Researcher: The target is 40S ribosomal protein S12, with this sequence: MAEEGVAAGGVMDINTALQEVLKTALIHDGLARGIREAAEALDKCQAHLCVFASNCDEPMYVKLVEALCAEHQINLIKVDDNKKLGEWIGLCKIDREREPRKVVGCSCVVVKDYGKESQAKDVIEEYFKCKK

The starting minibinder is: DRRYWSRELRELLEFLLERYERMLRRGEPLPRSVAVVMAFDEDGRRRYRARRVARGIVIFGPDEEPRLVEPREALREAIEALRRALQ

Predicted starting complex, target first:
């Protein structure tokens, strides 16, 4: 979530759209969660969108992720909190009787399959068109 | 969180190493660009910087002093840099 996460008008802001896109993709088993799965998906040309939490203190990690996405020409959205990203992609929905006690932070997720068309997906796509 | 960062960075470096070793072993065409970790000395201390390099150009040293190398040699140097970063 760079400071650039400005609302996309009165319909749906980019942050809300991102959460909906990730939720929809999760339900359809269309996410690669974590850097290893995300990078594999990128190399297999299965990626449509990369979401990266940039709240780490190491510029090298950020630059490598940016380079990998650029190599495959995949749109990258940055968010500012890996704990929030983990929540959005279901890493705190580790179910069972046992309540998920631990929110596993996730710094990178790739959307492999949006699942279905949605207004949220359209907002994300328009966001990248306007960034040109 | 530094511990969280170090684990994920390590995973990415391991992935890149495995990927480039596989590409070299199989003789696969090089990608349009590669992500590398470039090691260099600065005041006697090893530093690492992540860079995206164009095919056939590898940057070494504390500043950008690119050297033209053949594409397969660039891949070998990327592997070497990744191995050193993972030590």
């Amino acid at each position: 979530m760079a400071e650039e996460g400005v609302a996309a008008g009165g319909v749906m802001d980019i942050n809300t759209a991102l959460q909906e896109v990730l939720k929809t993709a999760l339900i359809h088993d269309g996410l690669a969660r974590g850097i290893r799965e995300a990078a594999e998906a990128l190399d297999k040309c299965q990626a449509h969108l990369c979401v990266f939490a940039s709240n780490c203190d190491e510029p090298m990690y950020v630059k490598l992720v940016e380079a990998l996405c650029a190599e495959h020409q995949i749109n990258l959205i940055k968010v500012d909190d890996n704990k929030k990203l983990g929540e959005w992609i279901g890493l705190c929905k580790i179910d069972r009787e046992r309540e998920p006690r631990k929110v596993v932070g996730c710094s990178c997720v790739v959307v492999k399959d949006y699942g279905k068309e949605s207004q949220a997906k359209d907002v994300i796509e328009e966001y990248f068109k306007c960034k040109k | 969180d530094r511990r969280y960062w170090s684990r994920e960075l390590r995973e990415l470096l391991e992935f890149l190493l495995e990927r480039y070793e596989r590409m070299l072993r199989r003789g696969e065409p090089l990608p349009r660009s590669v992500a590398v970790v470039m090691a260099f000395d600065e005041d006697g201390r090893r530093r690492y910087r992540a860079r995206r390099v164009a095919r056939g150009i590898v940057i070494f040293g504390p500043d950008e002093e690119p050297r033209l190398v053949e594409p397969r040699e660039a891949l070998r140097e990327a592997i070497e840099a990744l191995r050193r970063a993972l030590q």

Modeller: All structures and binding effects here are computed predictions, with no experimental measurements behind them.

Researcher: Is the Phe15Leu mutant predicted to bind the target more strongly?

Modeller: No, it appears to bind far more weakly. Phe15, on the binder's first helix, lies across the target's Arg36, Ala39, Glu40 and Asp43. With leucine, no reliable complex emerges, perhaps because it cannot cover that helical surface as a flat ring does. The starting design remains the template.

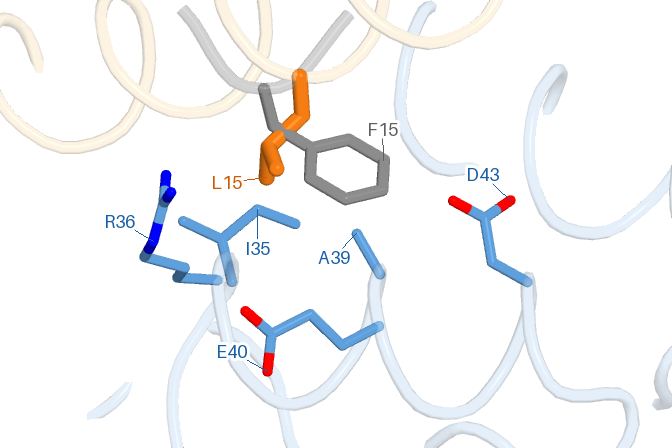
Phe15Leu near target Arg36, Ala39, Glu40 and Asp43, with the old side chain gray, the new one orange and target residues blue. Here and below, any dashes link polar atoms that lie close in one sampled model; the text counts only contacts that most of the models share.

Researcher: Any binding benefit from Leu12Asp/Leu16Tyr/Tyr20Gln?

Modeller: None. It's a large predicted liability, leaving the binding mode uncertain. On the first helix, Leu12 nestles against target Ile35, Tyr61 and Leu64, while Leu16 only grazes Leu64 and Tyr20 grazes Glu71. Putting a charge in that hydrophobic patch is the likeliest problem, though the three mutations aren't separated.

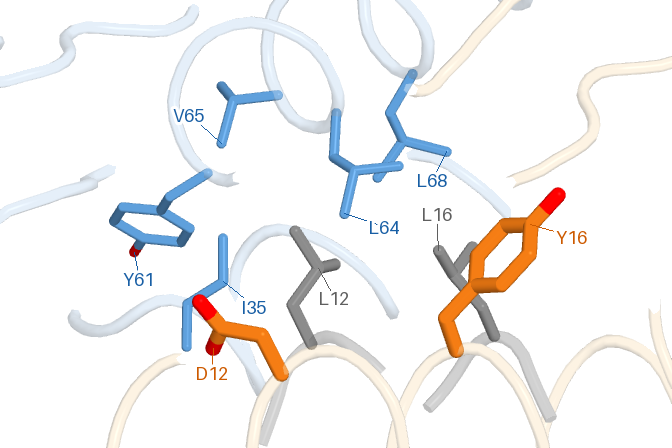
Leu12Asp and Leu16Tyr, laid onto the template's pose, near target Ile35, Tyr61 and Leu64.

Researcher: What would you expect Tyr4Thr to do to the strength of binding?

Modeller: Probably strengthen it. Tyr4, in the binder's opening loop, has no lasting target contact, and threonine merely brushes target Glu58. The gains lie elsewhere: binder Leu16 meets target Leu64, binder Ala35 meets Ala67, and binder Arg22 forms a salt bridge with Asp43. The effect seems indirect, and this mutant becomes the template.

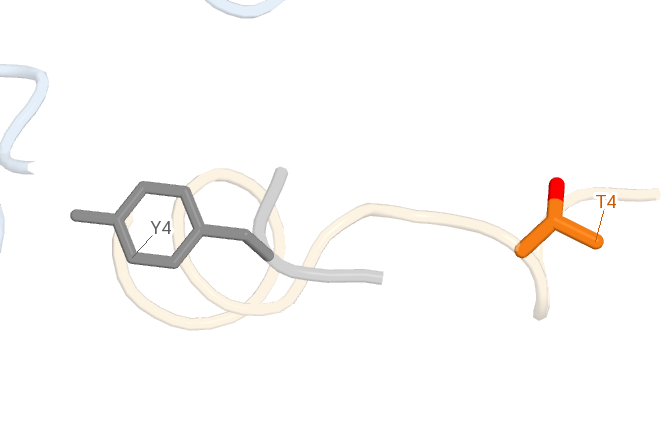
Tyr4Thr, with the old binder laid onto the new pose and no target residue close enough to draw.

Researcher: Is the Phe15His mutant a weaker or stronger partner for the target?

Modeller: Weaker, the prediction suggests. Histidine keeps target Ala39 and Glu40 and hydrogen-bonds to Asp43, but lets go of Arg36. Binder Glu11 and Leu16 also lose their hold on target Ile35 and Leu64. A smaller, polar ring seems only a partial substitute for phenylalanine.

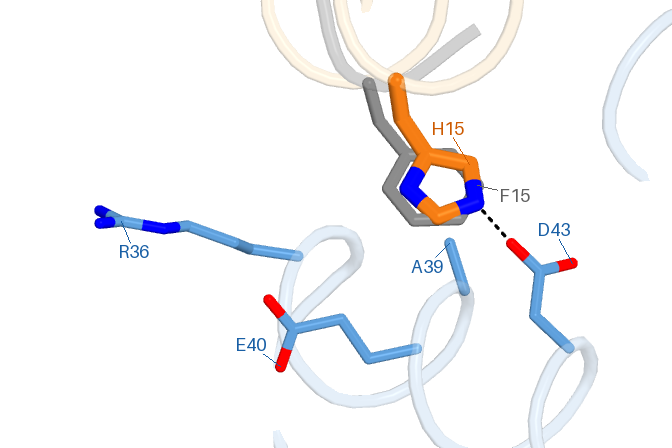
Phe15His beside target Arg36, Ala39, Glu40 and Asp43.

Researcher: If Leu9Ala went into the binder, would the complex be more or less stable?

Modeller: Less stable, as modelled. Leu9, early in the first helix, reaches target Glu58, Met60 and Tyr61, whereas alanine reaches only Tyr61. Binder Ala35 also parts from target Ala67. The smaller nonpolar contact area probably accounts for the cost.

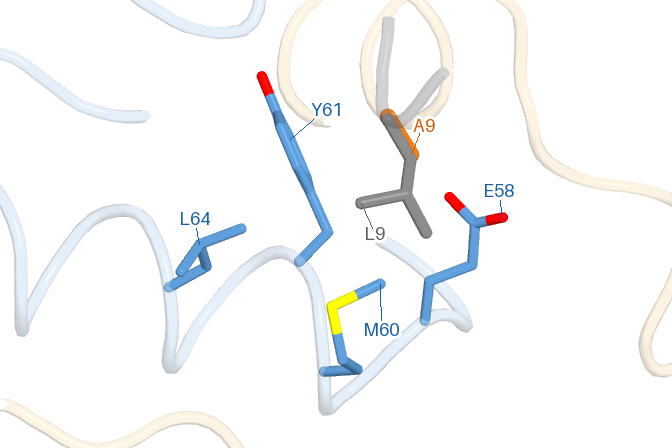
Leu9Ala beside target Glu58, Met60 and Tyr61.

Researcher: Is Leu9Ala/Phe15His/Ser33Ile favourable or unfavourable for binding?

Modeller: Strongly unfavourable, by prediction. Ala9 and His15 give up the same direct contacts as they do singly. On the second helix, Ile33 rests against target Glu71, which serine only skims, but binder Arg22 loses its salt bridge to Asp43. The two costly mutations may add up, and isoleucine's own effect is unclear.

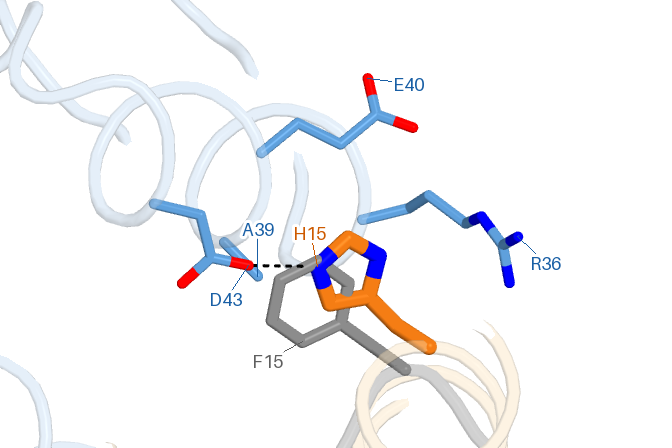
Phe15His in the triple mutant, beside target Arg36, Ala39, Glu40 and Asp43.

Researcher: Is the Ala35Trp mutant predicted to bind more strongly?

Modeller: No, it appears to bind more weakly. Binder Ala35, on the second helix, touches target Ala67 and makes a backbone hydrogen bond to Glu71. Tryptophan spreads over Lys63, Leu64 and Ala67 but loses that bond, and binder Leu13, Val37 and Ala50 lose contacts with target Met60, Leu64 and Lys63, respectively. Its bulk seems to displace its neighbours.

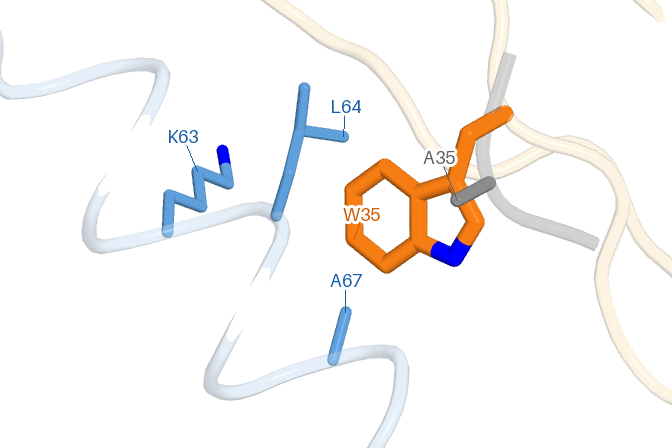
Ala35Trp near target Lys63, Leu64 and Ala67, with the old binder laid onto the new pose.

Researcher: Any binding benefit from Leu12Phe?

Modeller: No predicted benefit, no harm. The ring keeps leucine's contacts with target Ile35, Tyr61 and Leu64 and adds Ala39, Val65 and Leu68. However, binder Ser6 loses its hydrogen bonds to target Glu58, and binder Leu9 leaves Met60. Gains and losses may cancel, and the template keeps leucine.

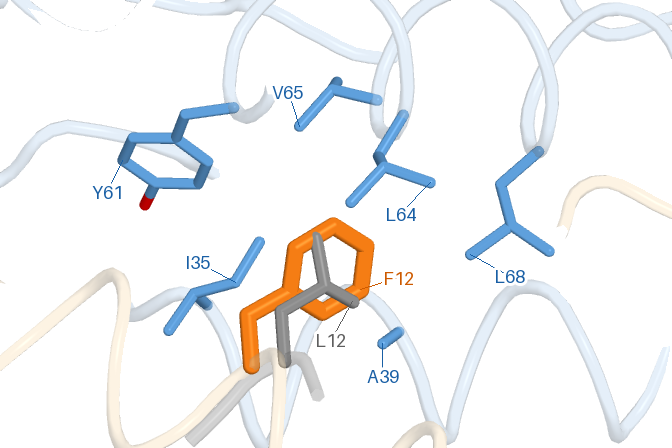
Leu12Phe among target Ile35, Ala39, Tyr61, Leu64, Val65 and Leu68.

Researcher: What would you expect Leu9Ala/Glu18Arg/Ser33Ile to do to binding?

Modeller: Probably strengthen it. Ala9 again touches only target Tyr61, and Arg18, on the first helix, gives up glutamate's salt bridge to target Arg36 without finding a steady partner. But Ile33 now sits against target Leu64, Ala67, Leu68 and Glu71, and binder Val36 gains Lys63 and Leu64.

That largely nonpolar surface plausibly suits isoleucine better than serine. Still, Ile33 also appears in the poorer triple mutant with His15, and no mutant isolates it or Arg18. All three mutations enter the template together.

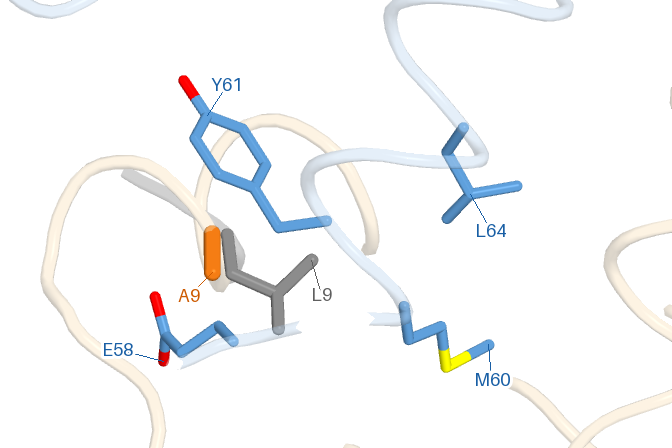
Leu9Ala in the triple mutant, beside target Glu58, Met60 and Tyr61.

Researcher: Is the Ala9Asn mutant a weaker or stronger partner?

Modeller: Much weaker, it appears, with no dependable predicted pose. Ala9 lies against target Tyr61. Since the larger leucine also fits here, asparagine's polarity, or its poor suitability for helices, is a likelier cause than size.

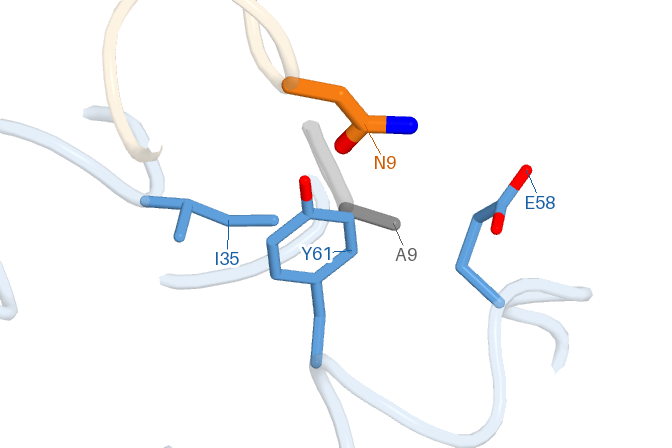
Ala9Asn near target Ile35, Glu58 and Tyr61.

Researcher: With Thr4Arg/Arg32Tyr/Arg46Asp, would the complex be more or less stable?

Modeller: Less stable, as computed. Arg4 brushes target Glu58 just as threonine does. Tyr32, on the second helix, touches target Ala67 where arginine skims Glu71, and Asp46, in a loop, turns a faint contact with target Lys63 into a salt bridge. Binder Phe40 loses target Pro59, but these contacts don't clearly explain the decline.

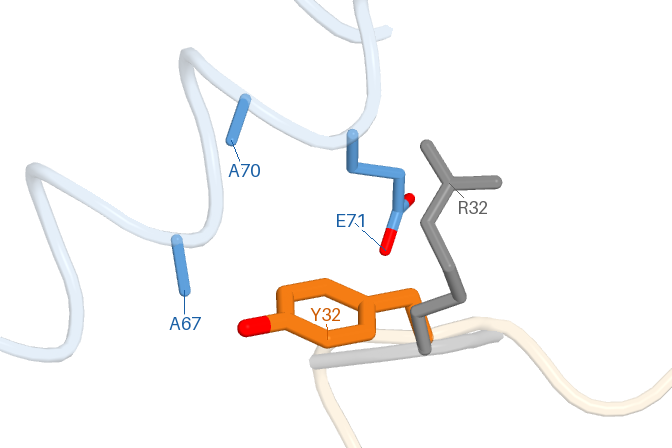
Arg32Tyr near target Ala67, Ala70 and Glu71.

Researcher: Is Trp5Leu/Leu12Ile/Ile33Tyr favourable or unfavourable for binding?

Modeller: Very unfavourable in the prediction, which finds no trustworthy arrangement. Trp5, in the opening loop, only grazes target Glu58 and Met60, but Leu12 and Ile33 both fit against the surface around target Leu64. Different branching at 12 or a bulky ring at 33 could spoil that fit, though the blame can't be assigned.

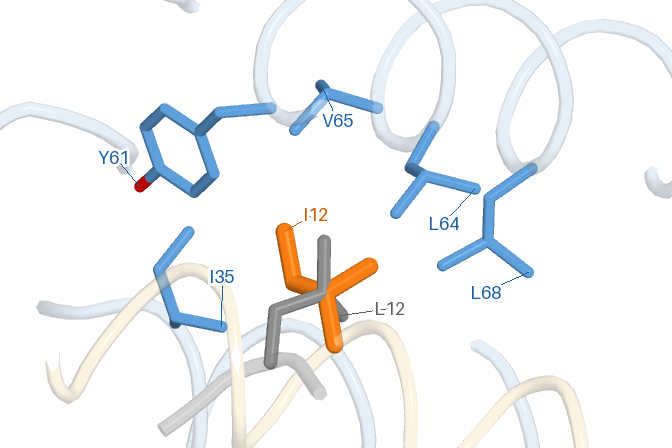
Leu12Ile near target Ile35, Tyr61 and Leu64.

Researcher: Is the Leu12Trp mutant predicted to bind more strongly?

Modeller: No, it appears to bind far more weakly, and its placement is unresolved. The double ring is probably too large for the space leucine occupies between target Ile35, Tyr61 and Leu64.

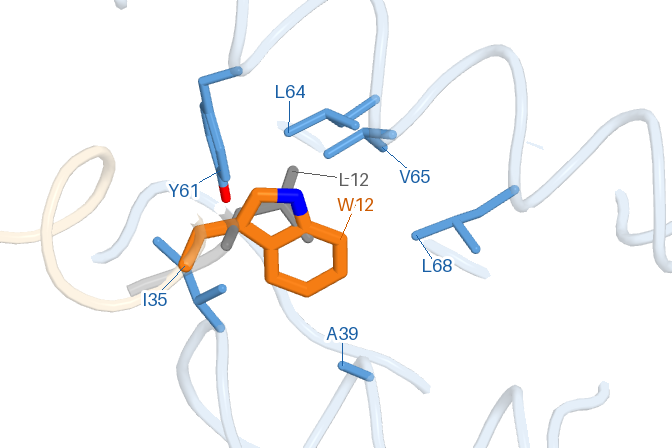
Leu12Trp near target Ile35, Ala39, Tyr61 and Leu64.

Researcher: Any binding benefit from Glu8Gln/Glu11Arg/Leu16Gln?

Modeller: None. It's a major predicted liability, with no convincing complex. All three sit on the first helix: Glu8 hydrogen-bonds to target Ser107, including its backbone, Glu11 leans on Ile35, and Leu16 on Leu64. The mutations remove a charged hydrogen-bond acceptor, reverse a charge and make a nonpolar contact polar, and any of these could matter.

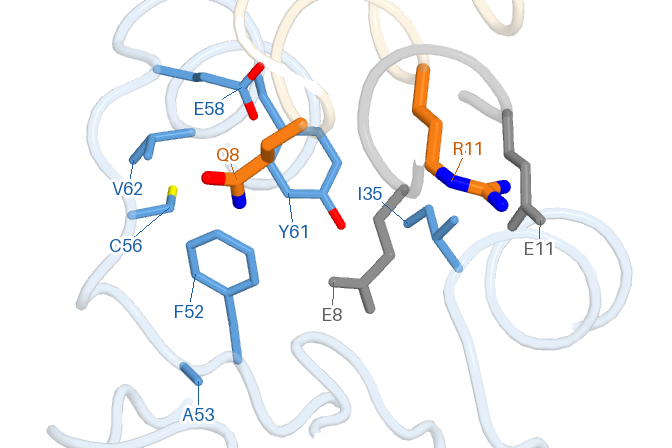
Glu8Gln and Glu11Arg, laid onto the template's pose, near target Ile35, Glu58 and Tyr61.

Researcher: What would you expect Leu12Phe to do on the current template?

Modeller: Probably weaken binding a great deal. The ring again adds target Ala39, Val65 and Leu68 to leucine's contacts, but now the binder shifts. Its Ile33 loses target Leu64 and Ala67, and its Ser6 loses a hydrogen bond to Glu58. Phe12 and Ile33 may compete for the same surface, which would explain why the ring is tolerated alongside Ser33.

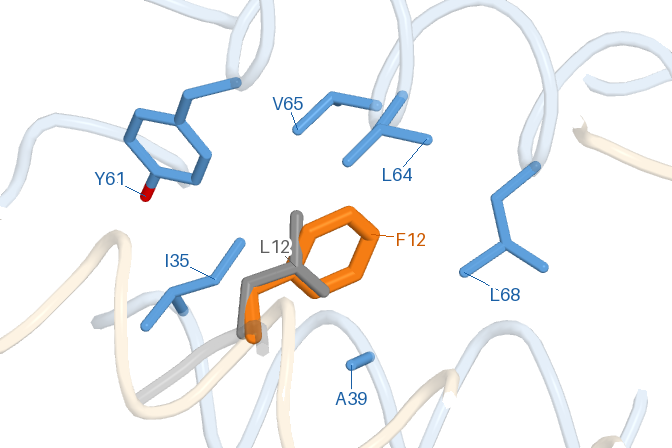
Leu12Phe among target Ile35, Ala39, Tyr61, Leu64, Val65 and Leu68.

Researcher: Is the Glu11Tyr mutant a weaker or stronger partner?

Modeller: Far weaker, according to the prediction. Tyrosine keeps glutamate's contact with target Ile35 and adds Arg36, but the binder moves and its Glu8 loses all contact with target Ser107. Accommodating the ring seems to cost that polar anchor.

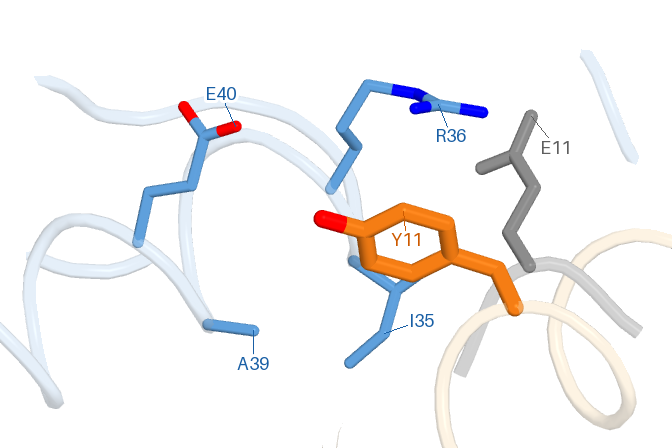
Glu11Tyr near target Ile35 and Arg36.

Researcher: If Leu12Thr went in, would the complex be more or less stable?

Modeller: Much less stable, as modelled, with no well-defined pose. Threonine is shorter, more polar and less suited to a helix, so it probably cannot replace leucine against target Ile35, Tyr61 and Leu64.

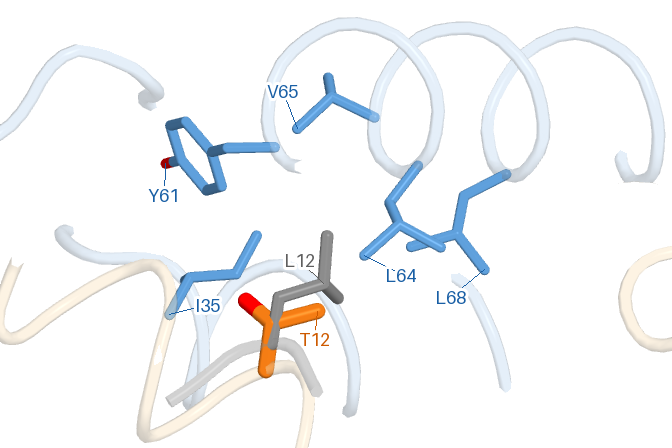
Leu12Thr near target Ile35, Tyr61 and Leu64.

Researcher: Which design comes out best?

Modeller: Tyr4Thr/Leu9Ala/Glu18Arg/Ser33Ile, which has a confidently modelled interface and is predicted to bind far better than the start. Its sequence is: DRRTWSREARELLEFLLRRYERMLRRGEPLPRIVAVVMAFDEDGRRRYRARRVARGIVIFGPDEEPRLVEPREALREAIEALRRALQ

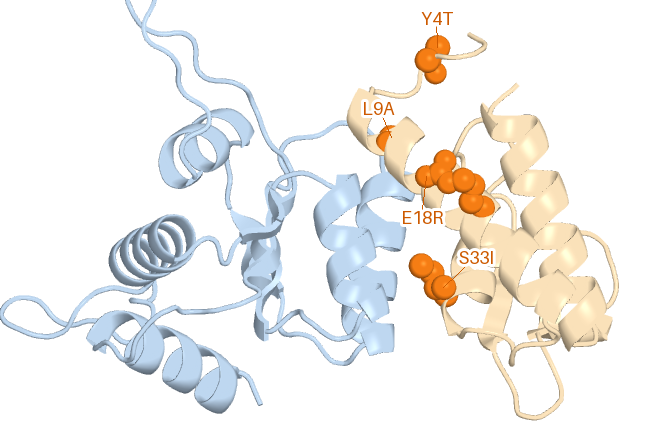
The final complex, with the target pale blue, the binder pale orange and side chains that differ from the start as orange spheres.

Researcher: What does this target want from a binder?

Modeller: The predictions favour closely fitted hydrophobic side chains flanked by polar anchors. Binder position 12 does best with leucine against target Ile35, Tyr61 and Leu64, and position 15 with phenylalanine across Ala39, Glu40 and Asp43. Position 9 suits a nonpolar residue against Tyr61. Binder Leu16, Ile33, Val36 and Phe40 extend the cover along the target helix from Pro59 to Glu71, though none is tested alone.

At the edges, the best design has Ser6 hydrogen-bonded to target Glu58, Glu8 to Ser107, and Arg19 salt-bridged to Asp43. Threonine is favoured over tyrosine at binder position 4, apparently indirectly.

The predictions argue against polar replacements at binder positions 9, 12 and 15, leucine at 15, and large rings at 11, 12 and 35. Such rings can touch more of the target yet lower predicted affinity, apparently by dislodging contacts elsewhere.